How does a small protein hold on to a helical surface where greasy side chains lie among charged ones? It has to cover leucines and aromatic rings without leaving the neighbouring charges stranded away from water. That was the problem posed by our target, a Roadblock/LAMTOR2 domain-containing protein from unclassified Nitrososphaerota.

The target sequence was: MTDDKVTISRVQRHLTCPQVTMVIDKQGSIIECQITESIGKIIDLSELTYIAKLVSLRYDVAQFHAILDGLQMTINIFKHVLTLTTFLNDGKLLIVIVPKNVNLFDLINAGEDVIGIEAFPPNRLAEK

The starting design, a 68-residue minibinder, was: SFMDQAVEAARAAKNDEDMAKRLRDLFEREGKSEKGFRVVLNLFFGRDEEAEKVLRKMPLEDIDSLKQ

Computed backbone of the complex, before any changes:
């Protein structure tokens, strides 16, 4: 299984909803994608290449708008969908699009699993 | 990369008018399209919907040129 397919499978451990989950290279091209067919009722799937290019350009500009170092992910809330975007290695991006009724914390947890953050571990003292 | 130069130009700008001028000069110098300039300028101003409207009208090769 390729690294990008592993990335997508990590998202799917947290999210069983209809979704678009895609990995974008630094040129803004989709290099791996998993689509739940039913999400086409909410998203025009013919627009995915365009969305990837726009998000890629927006993230190039993000370093201009950011004062703080270490941006790891962004969540956007639209009328019908939630999106997660996160940085991957080698200038790649992960983009996840889900229906708006999805639990926001499940989306955040999917992003955290993908980037391997242990910054917010479960309460380990309570478990011991 | 071209977008790294765009960020540098935007950071050097004194105000919004100066940023537009610096970015326009960069786009002209590097032979990038007018629509590409409008997309990027709107992104720097935080006008994502306006950037999207212009991007939808661009040939793919012109979009890819911005990512060089």
């Amino acid at each position: 299984m390729t690294d990008d397919k592993v990335t997508i499978s990590r998202v799917q451990r947290h999210l069983t909803c209809p979704q678009v989950t895609m990995v974008i290279d630094k040129q803004g091209s989709i290099i791996e994608c998993q689509i739940t067919e039913s999400i086409g009722k909410i998203i025009d799937l013919s627009e995915l290449t365009y969305i990837a290019k726009l998000v890629s350009l927006r993230y190039d500009v993000a370093q201009f708008h950011a004062i703080l170092d270490g941006l790891q992910m962004t969540i956007n809330i639209f009328k019908h969908v939630l999106t997660l975007t996160t940085f991957l290695n080698d200038g790649k991006l992960l983009i996840v699009i889900v229906p708006k009724n999805v639990n926001l914390f499940d989306l955040i947890n999917a992003g955290e699993d993908v980037i391997g953050i242990e910054a917010f571990p479960p309460n380990r003292l309570a478990e011991k | 990369s071209f977008m790294d130069q765009a960020v540098e130009a935007a950071r050097a700008a004194k105000n919004d008018e100066d940023m537009a001028k610096r970015l326009r000069d960069l786009f002209e110098r590097e032979g990038k399209s007018e629509k590409g300039f409008r997309v990027v300028l709107n992104l720097f101003f935080g006008r994502d919907e306006e950037a999207e409207k212009v991007l939808r009208k661009m040939p793919l090769e012109d979009i890819d040129s911005l990512k060089q």

Every structure and outcome here came from computation, and none was measured. Each mutant was built on the best design so far, which I'll call the template, and every swap was in the binder.

## A10->S and L43->I

Compared with the template, the binder carrying A10->S and L43->I showed a loss of predicted affinity. Binder A10, in helix 1, had rested against target F64, whereas serine found no steady partner. In helix 3, isoleucine kept the leucine's packing and added target L54, but lost a backbone hydrogen bond to target H65. Either swap could have been responsible.

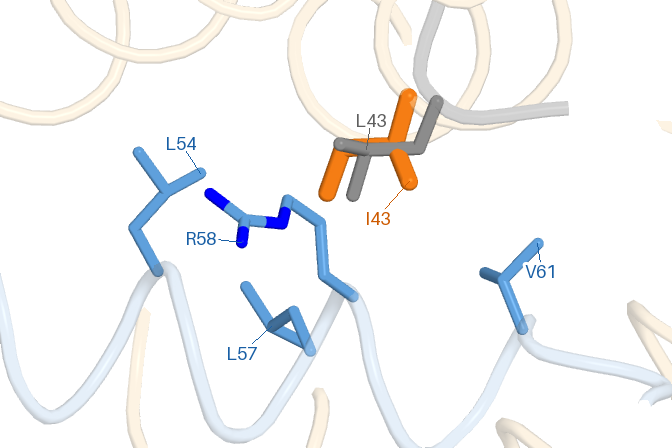
L43->I is shown with the old side chain gray, the new one orange, and target L54, L57, R58 and V61 blue. Only one of the repeated predictions is pictured each time, with dashes for its possible hydrogen bonds; some don't hold up in repeat predictions, and the text doesn't count them.

## E52->D and I63->A

The mutant combining E52->D and I63->A was predicted to be a far weaker binder. In the template, E52 in helix 4 lay against target L54, and I63 in helix 5 against target K53. Shortening both may have removed needed packing, but the mutant could not be placed reliably.

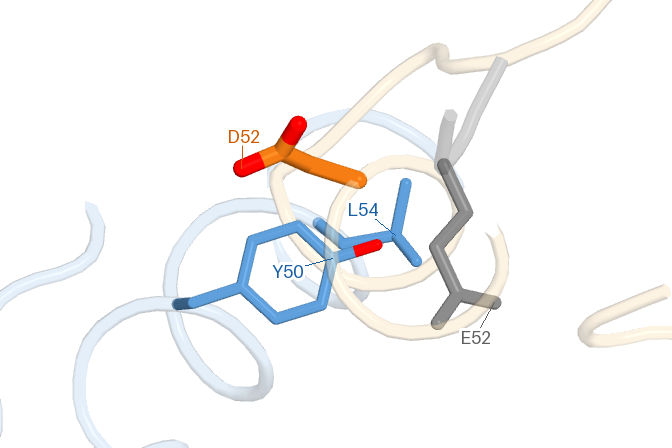
E52->D is overlaid on the template's pose, near target Y50 and L54.

## F44->Y

Predicted binding after F44->Y was about the same. The new ring in helix 3 still covered target V61 and F64, and it leaned on target H65 in place of a backbone hydrogen bond. There was apparently room for a hydroxyl, but no reward for it.

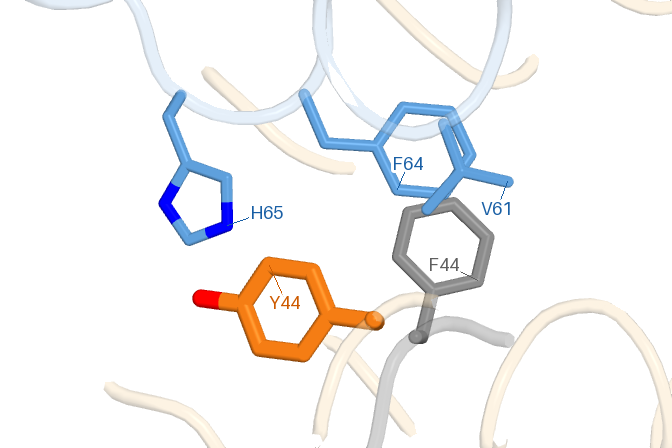
F44->Y is shown with target V61, F64 and H65.

## V7->I and L55->I

Relative to the template, the binder with V7->I and L55->I showed essentially no change in computed affinity. Binder position 7 kept target Q63 but let go of F64, while position 55 kept target L54 but let go of Y50. Similar hydrophobic side chains seemed acceptable, at least together.

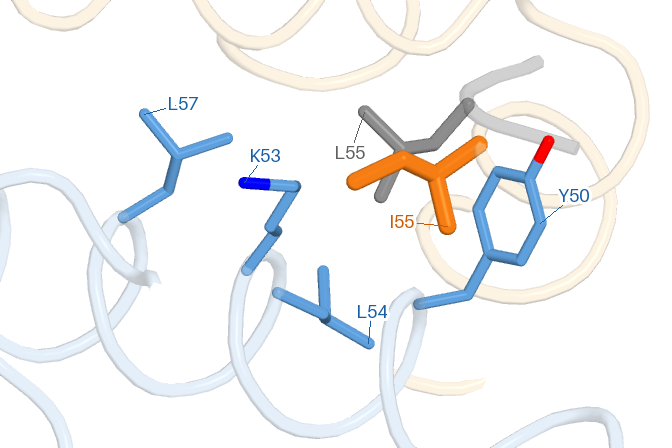
L55->I is shown with target Y50, K53, L54 and L57.

## R56->Q

As a variant of the template, R56->Q was modelled as a roughly equal binder. The arginine in helix 4 had formed a salt bridge with target E47, while glutamine only grazed target E47 and Y50. Perhaps the bridge was worth little, as often happens when water competes for the charges.

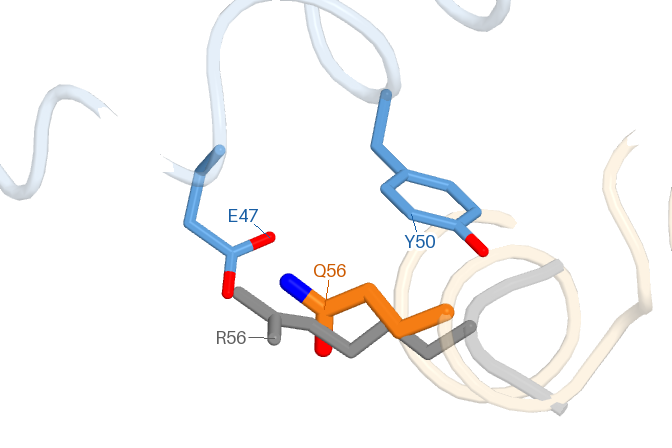
R56->Q is shown beside target E47 and Y50.

## A10->F and K67->W

Binding after A10->F and K67->W was predicted to be far weaker. In helix 5, tryptophan traded the lysine's salt bridge with target D60 for a hydrogen bond, and no longer hydrogen-bonded to target S56. Binder F10 made no lasting contact, and binder R11 and F44 both came off target F64. Crowding near that ring, the lost charge, or both could explain the drop.

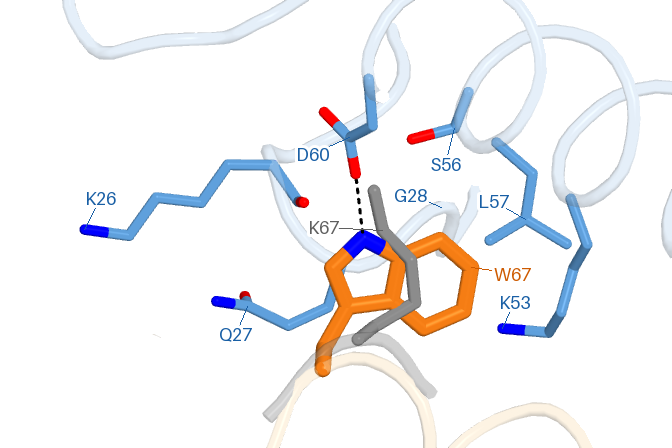
K67->W is shown among target K26, Q27, K53, S56, L57 and D60.

## R11->K and L55->N

Against the template, the binder carrying R11->K and L55->N showed a large loss of predicted affinity. Binder R11 had hydrogen-bonded to the backbone of target Q63 and touched F64, while binder L55 had covered target Y50 and L54. A polar amide probably suited that greasy patch poorly, but no trustworthy complex emerged, and the lysine may have shared the blame.

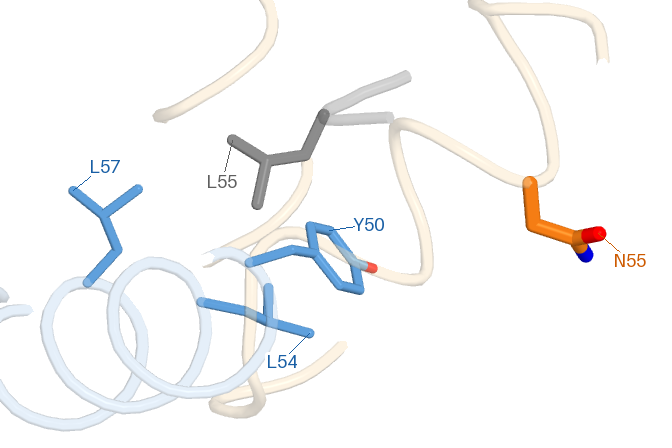
L55->N is overlaid on the template's pose, near target Y50, L54 and L57.

## D4->L and E52->Y

The mutant with D4->L and E52->Y was a stronger predicted binder, and it replaced the starting design as the template. Binder D4 had only brushed target Q63, and leucine made no steady contact. At position 52, glutamate had reached just target L54, but tyrosine spread across target E47, Y50, I51 and L54 and hydrogen-bonded to E47. That suggested the ring mattered, though this pair alone could not establish it.

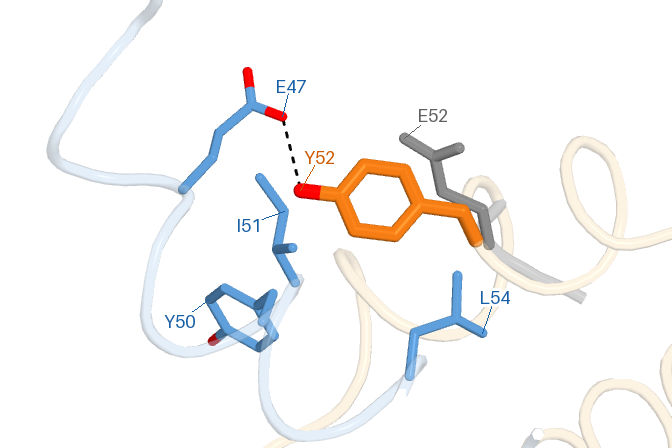
E52->Y is shown with target E47, Y50, I51 and L54.

## I63->M

Computed binding after I63->M was weaker. Both side chains met target Y50 and K53, so their own contacts did not explain it. Nearby, binder L60 came away from target T49 and Y50, hinting that the branched isoleucine had helped seat helix 5.

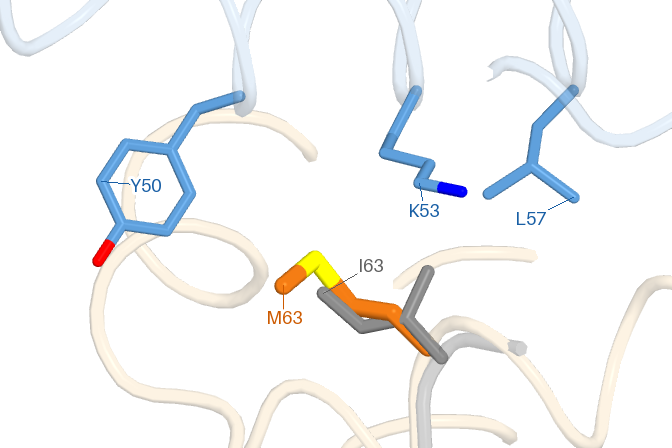
I63->M is shown with target Y50, K53 and L57.

## F44->K and M58->V

Compared with the template, the binder carrying F44->K and M58->V showed a steep fall in expected affinity. Binder F44 had covered target V61 and F64, and M58, in a loop, had just skimmed target Y50. A charge on a hydrophobic patch could be costly, as could a reshaped loop, but there was no dependable pose to inspect.

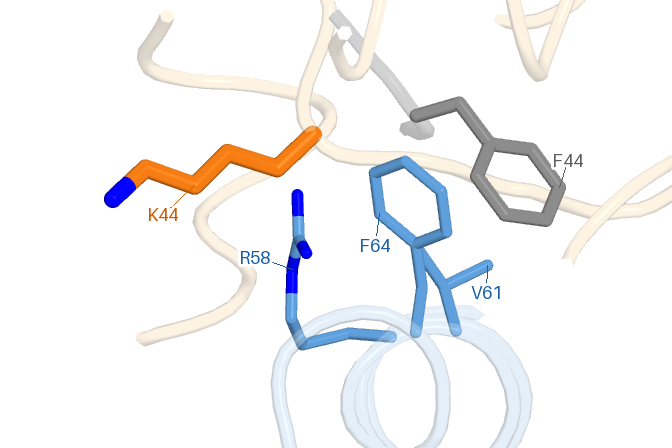
F44->K is overlaid on the template's pose, near target R58, V61 and F64.

## L43->Y

As a variant of the template, L43->Y was predicted to be a much weaker binder. Tyrosine kept the leucine's partners, target L54, L57, R58 and V61, and hydrogen-bonded to the backbone of L54. However, the backbone hydrogen bond to target R58 vanished, and binder Y52 lost its packing against target E47 and I51. The larger ring may have wedged the surfaces apart.

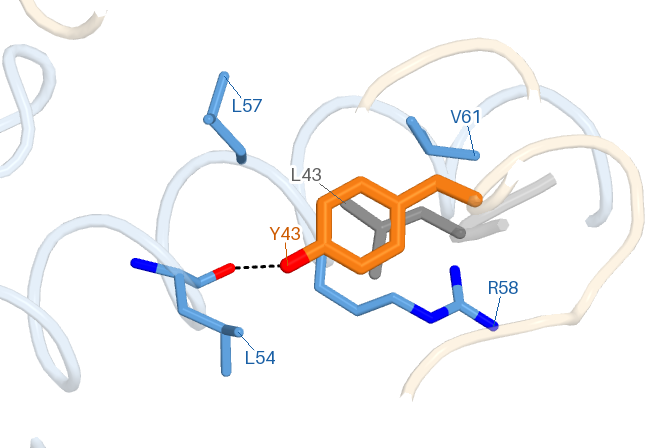
L43->Y is shown among target L54, L57, R58 and V61.

## Y52->E

Predicted binding after Y52->E was weaker. The tyrosine's broad footprint shrank back to target L54, and its hydrogen bond to target E47 disappeared. Because binder L4 stayed in place, this reversal isolated the tyrosine as a contributor to the earlier gain.

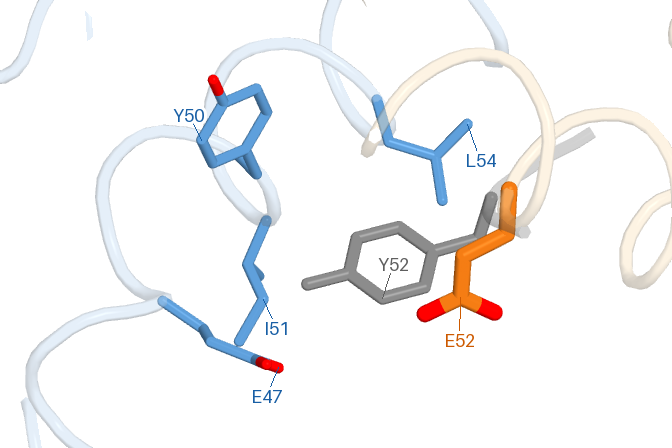
Y52->E is shown with target E47, Y50, I51 and L54.

## Y52->W

Next to the template, the binder with Y52->W showed little change in modelled affinity, so tyrosine stayed. Tryptophan covered the same residues without the hydrogen bond to target E47. I would infer that a broad aromatic face mattered more than the hydroxyl.

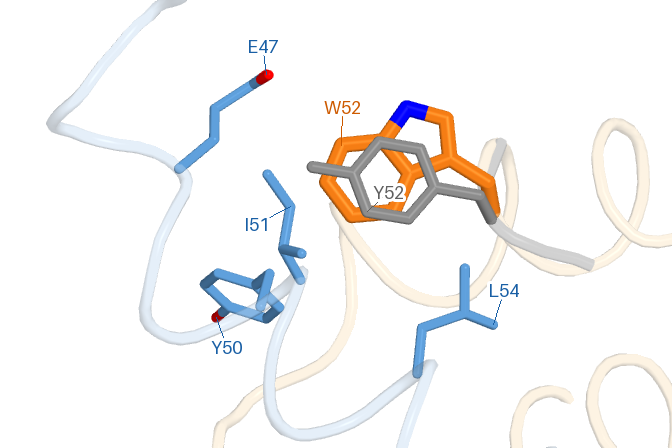
Y52->W is shown with target E47, Y50, I51 and L54.

## L66->I

The L66->I mutant was predicted to be about as effective a binder as the template. The leucine in helix 5 had rested on target L57, which isoleucine scarcely reached. Close packing there appeared to be dispensable.

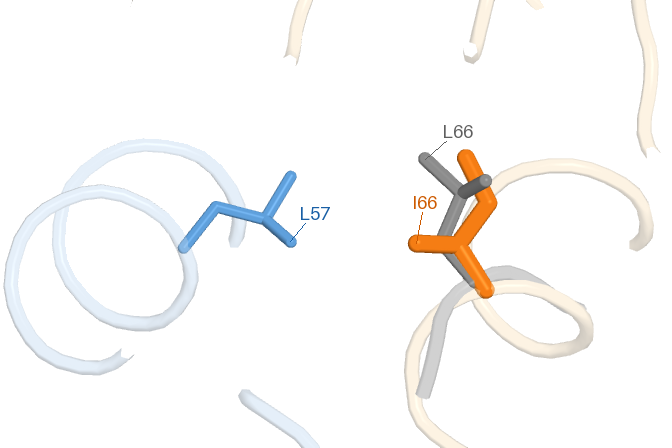
L66->I is shown beside target L57.

## M58->K

Binding after M58->K was computed to be far weaker. The methionine had hardly touched target Y50, and the mutant had no reliable placement, so contacts did not account for the loss. Possibly methionine supported the loop between helices 4 and 5 in a way that lysine, and perhaps the earlier valine, could not.

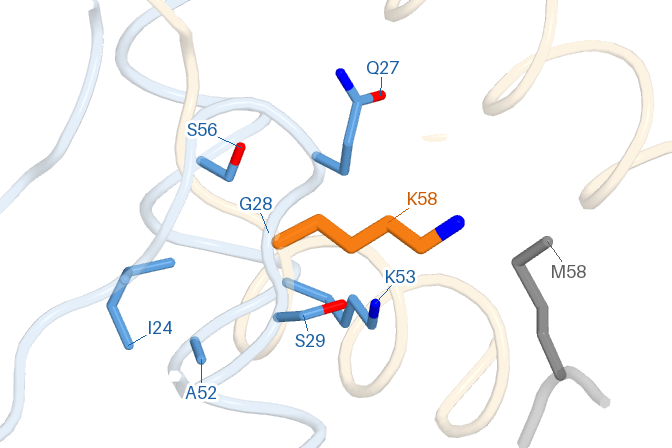
M58->K is overlaid on the template's pose, with target I24, Q27, G28, S29, A52, K53 and S56.

## F44->T

Compared with the template, the binder carrying F44->T showed a gain in predicted affinity, and the swap was kept. Threonine gave up target V61, stayed against F64, and made a backbone hydrogen bond to H65. In helix 1, binder M3 and A6 now reached target F64, while binder R11 shifted from that ring to target A66. The smaller side chain may have let the helices settle better, although similar helix 1 contacts had appeared with tyrosine and brought no gain.

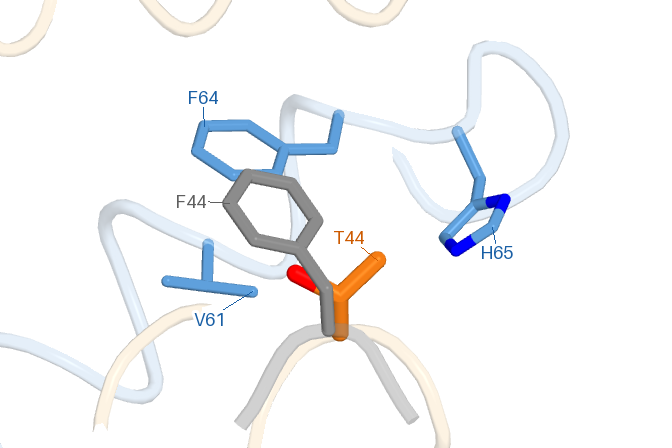
F44->T is shown with target V61, F64 and H65.

## What the predictions favored

The best design overall carried D4->L, F44->T and E52->Y. Its interface was modelled with confidence, and it was predicted to bind more strongly than the starting design.

Its sequence was: SFMLQAVEAARAAKNDEDMAKRLRDLFEREGKSEKGFRVVLNLTFGRDEEAYKVLRKMPLEDIDSLKQ

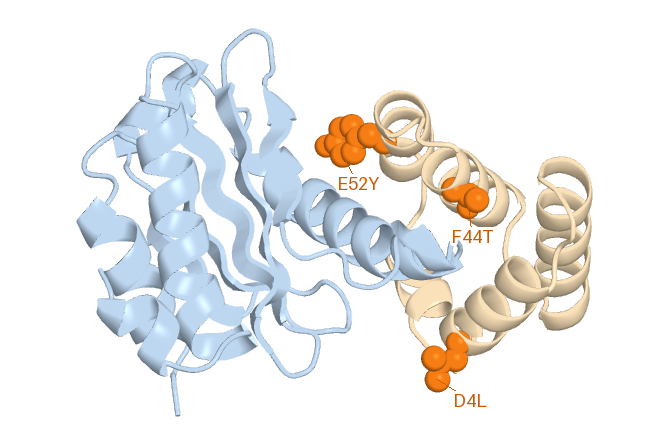
The whole final complex is shown with the target pale blue, the binder pale orange, and the side chains changed by D4->L, F44->T and E52->Y as orange spheres.

So what did this target want? Around target Y50, I51 and L54, the predictions favored a broad aromatic at binder position 52, with leucine or isoleucine nearby at 55. They preferred leucine at binder 43, against target L57, R58 and V61, and isoleucine at binder 63, against target Y50 and K53. Target F64 was best accommodated by threonine at binder 44, within a hydrophobic cradle of binder M3, A6, V7, A10, L23 and V40.

Around that core, binder R11, D48, D64 and K67 paired with target D69, R58, K53 and D60, respectively, though none of those salt bridges was tested alone. Binder positions 56 and 66 each tolerated a modest swap.

The predictions argued against tyrosine at binder 43, methionine at 63, glutamate at 52, and lysine in place of the loop methionine at 58. Paired swaps gave less certain warnings against replacing binder A10, R11 or K67, shortening 52 or 63, or putting a charge at 44 or an amide at 55. Overall, they favored side chains sized to each hydrophobic patch: large at 52, moderate at 43 and small at 44.